# A nanobody against the HamA C-terminal domain-containing protein

The target is the anti-bacteriophage protein A/HamA C-terminal domain-containing protein from Acinetobacter.

Target sequence: MIESLCTLAEIQLDQHNFKVLELKDENFDALKNILVSEFPETYLSKSSFERTMSLLGQQAAYSKLKSKFPKGKKLRSGDVGEVISRTYIEKHLDYVVPIKKLQWRDHREMAMRGDDVIAIKIDGDDINFIKCEAKSVQSLNKKTLLEARKELDQHDGKPSPHSLDFIIERLYEIKNDELAEKLETHKYHKRIRKQDFSHLLFVFTKSNPNSLQKDAFEAYKGDFCQISVGLKTAKHQELVTSVFEELNSQYE

Starting nanobody, numbered sequentially rather than by an antibody scheme: QVQLQESGGGLVQPGGSLRLSCAASGFTSRILNMSWVRQAPGEGREWVSRIFIAFKLTYYADSVKGRFTIARDNVKNTLYLLMDSLKSDDTAVYYCARDVFDSSTRKIKEYWGQGTQVTVSS

A model of the two together, with the target as the first chain:
């Protein structure tokens, strides 16, 4: 999937893992196509698309989807970072990101408050979590890594109560009642504990992660299992541009 | 100019499997959905499966649910139909098709391939 498109180097430090992925130049279009296929559900639920198609036809449904695509470069870059990190989590870590928060993007949306990216894995009666921070930058610098660490460390390294409440309510809205009830029950009984969490830092960049990101990974002294992934590509901005050009071509 | 070409048909025993492919070339307009349609000898065309580009949203006729899988390879611009547990009733010519939005006419155009024969016989 994503790892097969890259060269891979890996460092294991006790329970912590750092991977450096470098996208092979010949696989630029392959990664672009993966991202393009993931973007519609990033912005609009399948049920909303199906409903619009049933009521108003295919053309109206595609127009509604296209209306969700951002135009600004910074927003596009951030959204690509979120989609790559979610795809990585679901394909390589065997977790799910059950709520795609950008579906609720507006200036009043609950996702703006307590909007941690949370991945979930059910293991029998236990629930394991990843709190995720994704950064998409042309040039990686120390400030970006400090900001990412600050975001991951908020609320004693756990999701905010608002983030969990948001996820639970959205799961009921999309009729995933089983997961919603399980998560709500764990929250009520205070069964969501520090040892049930890992942190993910995902960096998509032109820079070499084997310097600043590796240093940040090795410097971590907290209690949470750390997963750190640096995805390097020489054509970072070109990939972001190409994804949105393809999306606009497909959905205009 | 635009072309759809099916391949992967053939003779197979009941209970067997096949993978059909549909290669596309020359398309520059917005693709809305892709589908498989089959026509048995002496019968009308029967819709088999459809995938919408958005959401990888897939639909199947009741006669093939659980046995057939529609898939798209975005890298190769190829549509697949994976057919398992084949029955004699699946014997047909299989066509791939696309609905494409033509912005100049503001209409949906439908494109079809030439078909590939699938025969399920002992």
């Amino acid at each position: 999937m994503i790892e097969s498109l890259c060269t891979l180097a890996e460092i294991q430090l006790d329970q912590h893992n750092f991977k450096v992925l470098e996208l092979k130049d010949e696989n630029f279009d392959a990664l672009k196509n993966i991202l393009v296929s993931e973007f519609p559900e990033t912005y609009l639920s399948k049920s909303s698309f199906e409903r619009t198609m049933s009521l108003l036809g295919q053309q109206a449904a595609y127009s509604k989807l296209k209306s969700k695509f951002p135009k600004g470069k910074k927003l596009r870059s951030g959204d690509v970072g979120e989609v790559i990190s979610r795809t990585y989590i679901e394909k390589h870590l065997d977790y799910v990101v059950p709520i795609k928060k950008l579906q609720w993007r507006d200036h009043r949306e609950m996702a703006m408050r307590g909007d941690d990216v949370i991945a979930i894995k059910i293991d029998g009666d236990d629930i394991n979590f990843i709190k995720c921070e994704a950064k998409s930058v042309q040039s990686l610098n120390k400030k970006t890594l400090l900001e990412a660490r600050k975001e991951l460390d908020q609320h004693d390294g756990k999701p905010s109560p608002h983030s969990l409440d948001f996820i639970i309510e959205r799961l009921y809205e999309i009729k995933n009642d089983e997961l919603a009830e399980k998560l709500e029950t764990h929250k009520y009984h205070k069964r969501i504990r520090k040892q049930d969490f890992s942190h993910l830092l995902f960096v998509f960049t032109k820079s070499n992660p084997n310097s600043l990101q590796k240093d940040a990974f090795e410097a971590y002294k907290g209690d949470f299992c750390q997963i750190s992934v640096g995805l390097k590509t020489a054509k970072h901005q070109e990939l972001v541009t190409s994804v949105f050009e393809e999306l606009n071509s497909q959905y205009e | 100019q635009v072309q759809l070409q099916e391949s992967g048909g053939g003779l197979v025993q009941p209970g067997g499997s096949l993978r059909l492919s549909c290669a596309a070339s020359g398309f520059t307009s917005r693709i809305l959905n892709m589908s498989w349609v089959r026509q048995a000898p002496g019968e009308g065309r029967e819709w088999v499966s459809r995938i919408f580009i958005a959401f990888k949203l897939t639909y199947y006729a009741d006669s093939v649910k659980g046995r057939f899988t529609i898939a798209r390879d975005n890298v190769k611009n190829t549509l697949y139909l994976l057919m398992d547990s084949l029955k004699s009733d699946d014997t047909a010519v299989y066509y791939c098709a696309r609905d494409v939005f033509d912005s100049s006419t503001r209409k949906i155009k439908e494109y079809w391939g030439q078909g590939t024969q699938v025969t399920v016989s002992s």

The structures and effects on binding described here are all computed, so treat them as plausible estimates rather than measurements.

## The CDR loops

The first variant changes the binder's CDR2: Phe52 to Tyr, Ile53 to Val and Tyr59 to Gly. It comes out behind the starting design in the prediction. Neither molecule can be placed reliably on the target, so contacts offer no explanation, and the start remains the baseline.

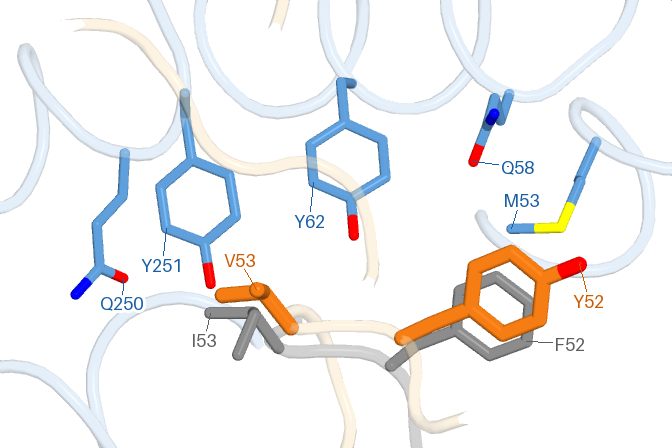
Phe52 to Tyr and Ile53 to Val, with old side chains gray, new ones orange, and target Met53, Gln58, Tyr62, Gln250 and Tyr251 blue. Each close-up shows one of several predicted models, with close polar atoms joined by dashes; a bond that most other predictions lack is treated as absent in the text.

Next come Asn33 to Phe in CDR1 and Asp99 to Phe in CDR3. Predicted affinity decreases, and both are dropped. Two polar groups give way to bulky rings, but the binding mode is still too uncertain to show why that matters.

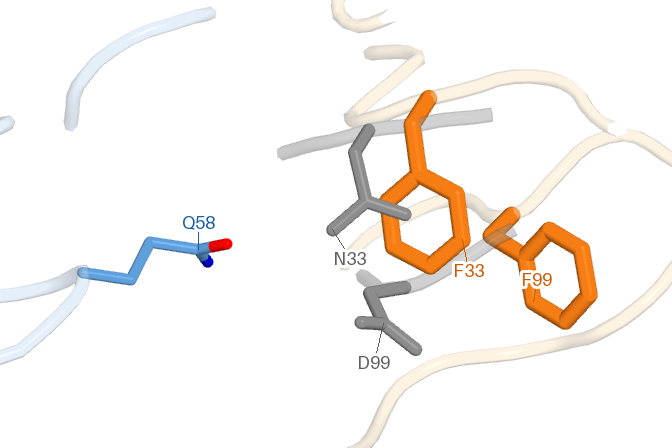
Asn33 to Phe and Asp99 to Phe, with target Gln58.

With Arg30 to Met and Leu32 to Gln in CDR1, plus Phe101 to Thr in CDR3, predicted affinity is essentially unchanged. The model now offers a pose: Gln32 rests against target Tyr62, Thr101 grazes target Glu252, and Met30 finds no consistent partner. These contacts bring no advantage, and the baseline stays.

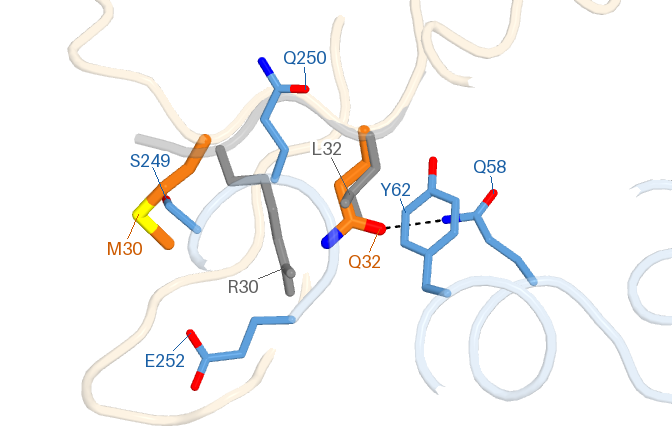
Arg30 to Met and Leu32 to Gln, with the old binder overlaid on the new pose and target Gln58, Tyr62, Ser249, Gln250 and Glu252 drawn.

Pairing Leu57 to Ala in CDR2 with Phe101 to Tyr gives a variant that comes out ahead in the prediction and becomes the baseline. Where the start had no dependable placement, Ala57 now sits against target Phe49 and Glu50, and Tyr101 lies along Glu246, Ser249 and Gln250 of the target's C-terminal helix. The smaller alanine may let CDR2 approach more closely, and tyrosine's hydroxyl may suit that polar helix, but the two effects cannot be separated.

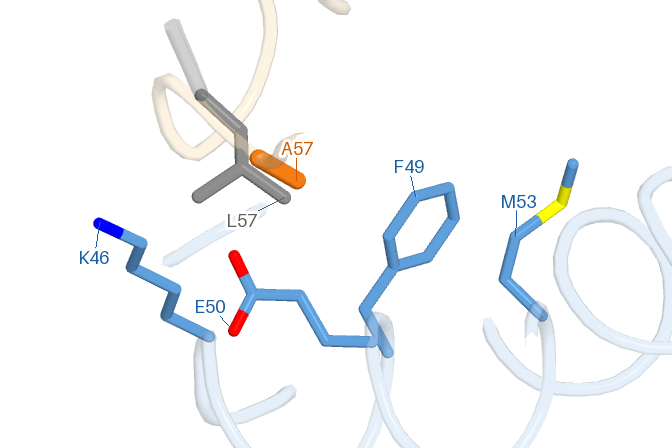
Leu57 to Ala, with target Lys46, Phe49, Glu50 and Met53.

## CDR2 and the surface around target Phe49

On this baseline, Arg30 to Gln, Phe55 to Asn and Ile108 to Thr are made together. Predicted affinity decreases sharply, and none is kept. Arg30 had touched target Val36 and Ile108 target Gln250, while Phe55 covered a patch formed by target Pro40, Glu41, Leu44, Ser45, Lys46, Phe49 and Leu65. The variant has no reliable pose. A small amide is probably a poor partner for the nonpolar parts of that patch, though the other mutations may contribute.

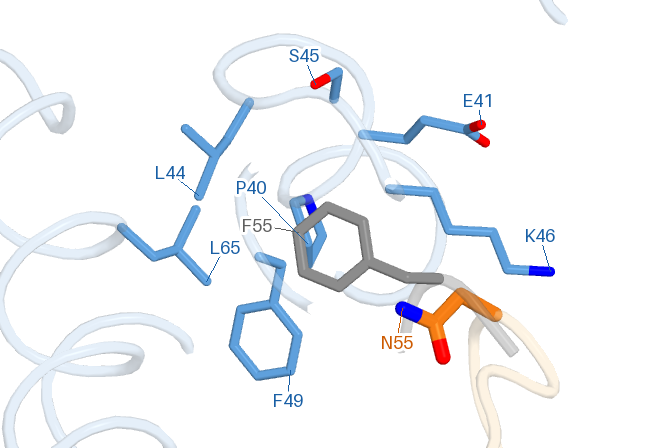
Phe55 to Asn, overlaid on the baseline pose, with target residues including Pro40, Leu44, Phe49 and Leu65.

Another variant carries Lys56 to Arg, Ala57 to Leu and Asp99 to Asn. It comes out far behind in the prediction and is set aside. In the baseline, Lys56 only brushes target Lys46 and Glu50, and Asp99 has no stable target contact. The loss of a defined pose therefore casts suspicion on leucine, which may crowd target Phe49 and Glu50 where alanine fits. An indirect effect of the other two remains possible.

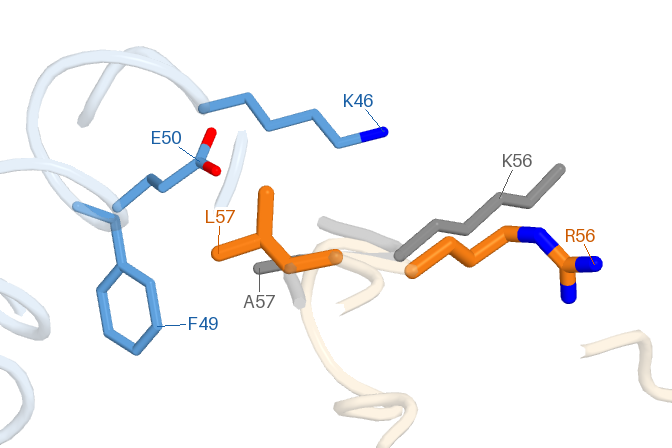
Ala57 to Leu and Lys56 to Arg, with target Lys46, Phe49 and Glu50.

Ile31 to Pro with Ala57 to Ser comes out about level in the prediction, so the baseline is retained. Binder position 31 makes no lasting contact either way. Ser57 hydrogen-bonds to target Glu50, but alanine's contact with target Phe49 goes, as does the backbone hydrogen bond between binder Thr58 and that glutamate. This looks like an even trade, and suggests that position 57 tolerates another small side chain.

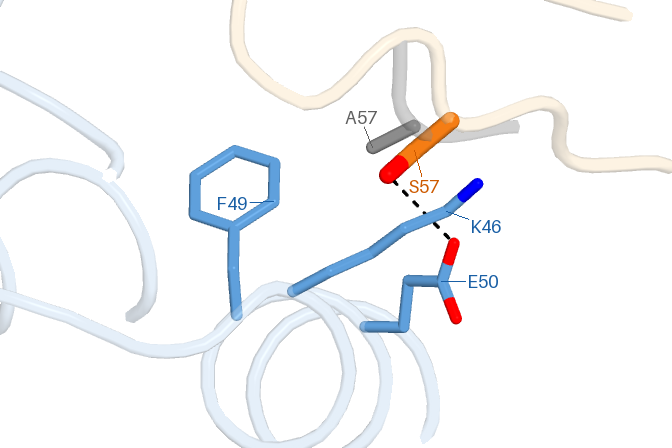
Ala57 to Ser, with target Lys46, Phe49 and Glu50.

When Leu32 to His, Lys56 to Trp and Thr58 to Asp are combined, predicted affinity decreases, and the baseline holds. Previously Leu32 leaned on target Gln250, Lys56 skimmed the surface, and Thr58 made its backbone bond to target Glu50. Now the placement is uncertain. Aspartate could be repelled by that glutamate, although the more polar histidine or the large indole might equally be responsible.

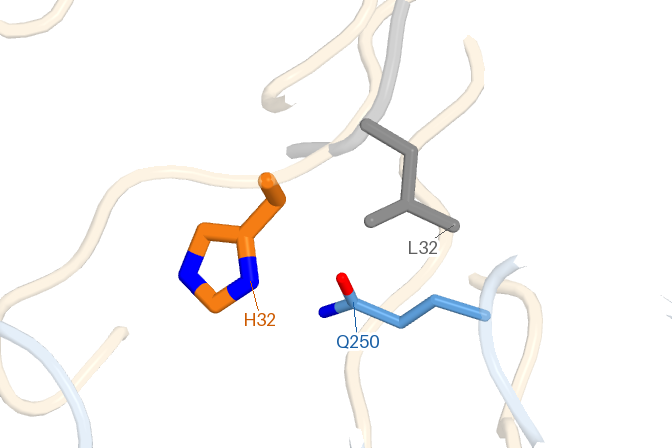
Leu32 to His, with target Gln250.

## CDR2, CDR3 and their polar contacts

Phe55 to Val with Arg106 to Asn falls far behind in the prediction and is discarded. No convincing pose remains. Valine is hydrophobic but short and branched near the backbone, so it may not reach target Pro40, Leu44 and Phe49 as the ring does. Neutral asparagine also cannot reproduce the salt bridge from Arg106 in CDR3 to target Glu245. Either loss could account for the result.

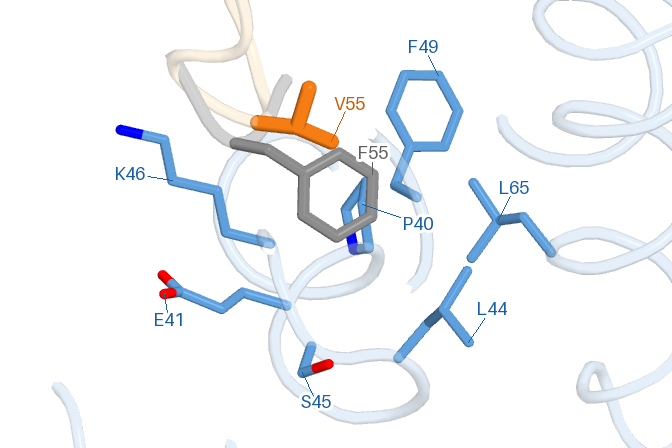
Phe55 to Val, overlaid on the baseline pose, with target residues including Pro40, Leu44, Phe49 and Leu65.

The next pair is Arg50 to Phe and Ser103 to Met. Predicted affinity decreases steeply, and neither is carried forward. Arg50 had hydrogen-bonded to target Gln58, and Ser103 lightly touched target Glu246, whereas the variant cannot be positioned with confidence. A phenyl ring cannot supply that hydrogen bond, and methionine may be awkward beside an acidic residue.

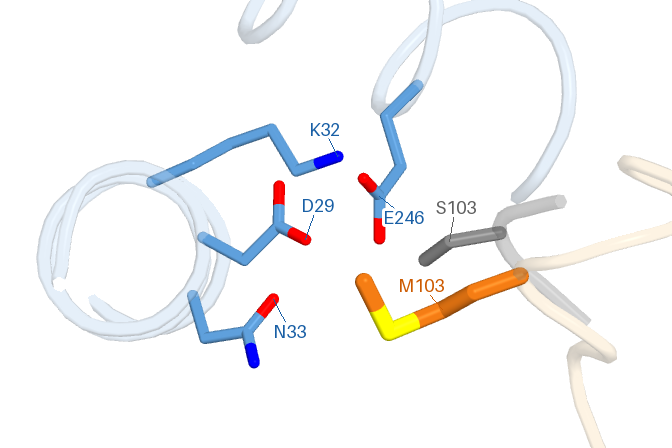
Ser103 to Met, with target Asp29, Lys32, Asn33 and Glu246.

Arg50 to Gln, Phe55 to Tyr and Tyr59 to Asn together come out far behind in the prediction, leaving the baseline as it is. The original residues contact target Gln58, the Phe49 patch and Met53, respectively, and the variant has no settled binding mode. Glutamine shortens and neutralizes position 50, tyrosine adds a hydroxyl that may be hard to bury, and asparagine removes a ring from the methionine. Any of these could be costly.

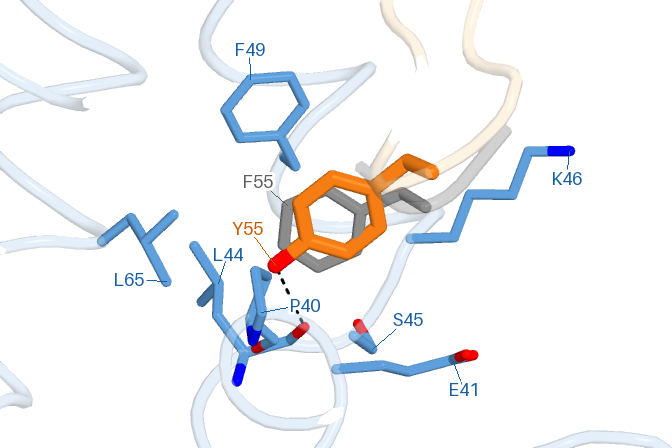
Phe55 to Tyr, with target residues including Pro40, Glu41, Leu44, Phe49 and Leu65.

With Arg50 to Lys, Phe55 to Leu and Thr58 to Ile, predicted affinity increases greatly, and all three enter the baseline. Lys50 keeps the positive charge and the hydrogen bond to target Gln58, and Ile58 preserves the backbone bond to target Glu50. Leu55 has a narrower footprint than phenylalanine, centred on the nonpolar target residues Pro40, Leu44 and Phe49. Next door, binder Lys56 gains a salt bridge to target Glu41. Leucine may seat the loop more comfortably, but no single mutation can be given the credit.

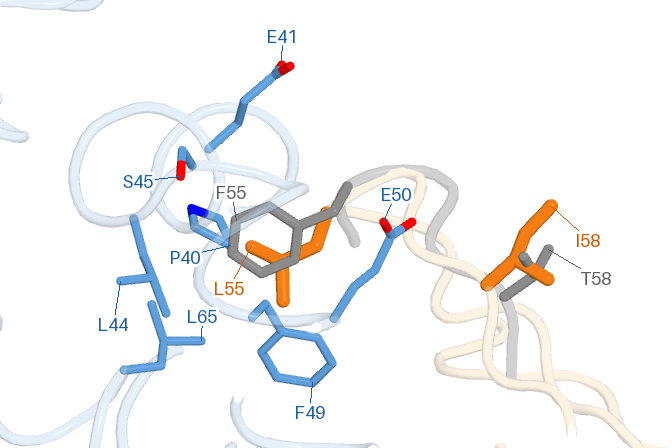
Phe55 to Leu and Thr58 to Ile, with target residues including Pro40, Glu41, Leu44, Phe49 and Glu50.

## Around target Tyr62 and the C-terminal helix

The binder then receives Arg30 to His, Asn33 to Met and Lys50 to Thr. This variant comes out far behind in the prediction and is not kept. In the current baseline, Arg30 touches target Val36, hydrogen-bonds to target Asn33 and Gln250, and forms a salt bridge with target Glu246. The binder's own Asn33 hydrogen-bonds to target Tyr62, and Lys50 to target Gln58. The pose becomes unreliable, plausibly because histidine and threonine lack the reach and charge of the originals, while methionine lacks the amide.

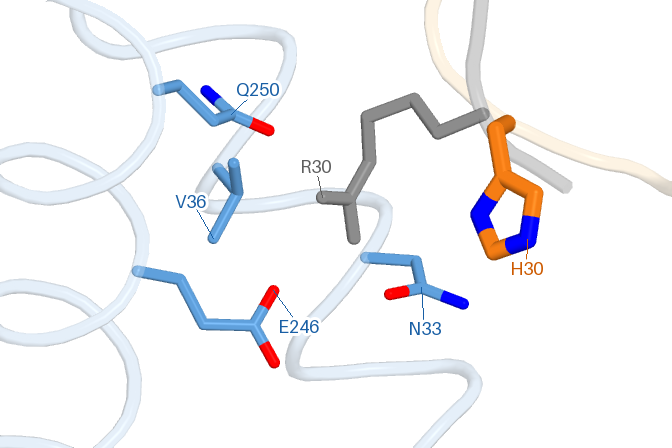
Arg30 to His, overlaid on the baseline pose, with target Asn33, Val36, Glu246 and Gln250.

Ala54 to Met with Ile108 to Val comes out ahead in the prediction, and both are adopted. Alanine reached only target Pro40, whereas methionine also meets target Phe49, Tyr62, Leu65 and Tyr251. Val108 touches target Gln250, as isoleucine did. Meanwhile, binder Leu55 picks up target Glu41 and Lys46, and binder Lys56 loses its salt bridge. A flexible, nonpolar side chain filling an aromatic-rich recess is the likeliest explanation, although it is not tested alone.

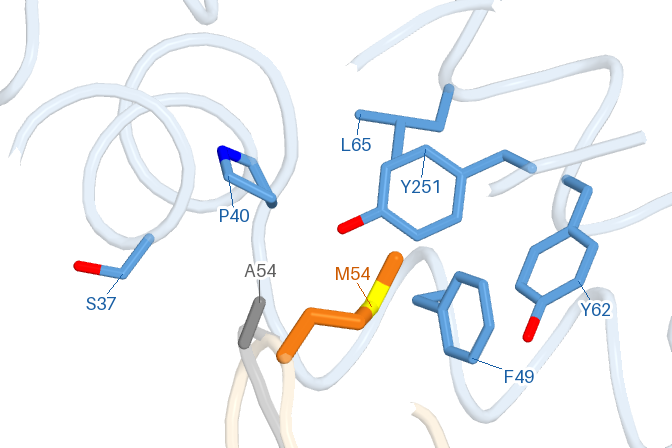
Ala54 to Met, with target Ser37, Pro40, Phe49, Tyr62, Leu65 and Tyr251.

## The whole interface

The best design combines Arg50 to Lys, Ala54 to Met, Phe55 to Leu, Leu57 to Ala, Thr58 to Ile, Phe101 to Tyr and Ile108 to Val. It comes out far ahead of the start in the prediction, with a confidently modelled interface.

Final sequence: QVQLQESGGGLVQPGGSLRLSCAASGFTSRILNMSWVRQAPGEGREWVSKIFIMLKAIYYADSVKGRFTIARDNVKNTLYLLMDSLKSDDTAVYYCARDVYDSSTRKVKEYWGQGTQVTVSS

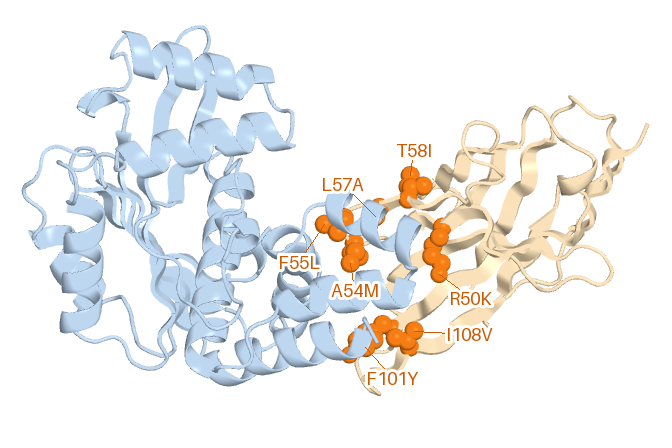
The final complex, with the target pale blue, the binder pale orange and side chains that differ from the start as orange spheres.

The predictions favor a hydrophobic CDR2 fitted around target Phe49. That means a long, flexible side chain at binder position 54, leucine at 55 and a small residue at 57. Binder Phe52 and Tyr59 lay aromatic rings against target Met53, while position 58 holds a backbone hydrogen bond to target Glu50.

Around this core, they favor polar side chains with suitable reach and charge: binder Lys50 for target Gln58, and binder Asn33 for target Tyr62. Along the target's C-terminal helix, binder Arg30 and Arg106 pair with Glu246 and Glu245, Tyr101 and Ser103 hydrogen-bond to Ser249 and Glu246, and Leu32 and Val108 rest on Gln250.

The predictions disfavor variants with Asn, Val or Tyr at binder position 55, leucine at 57, or loss of the positive charge at 30, 50 or 106. Because every variant carries several mutations, each of these preferences remains an inference.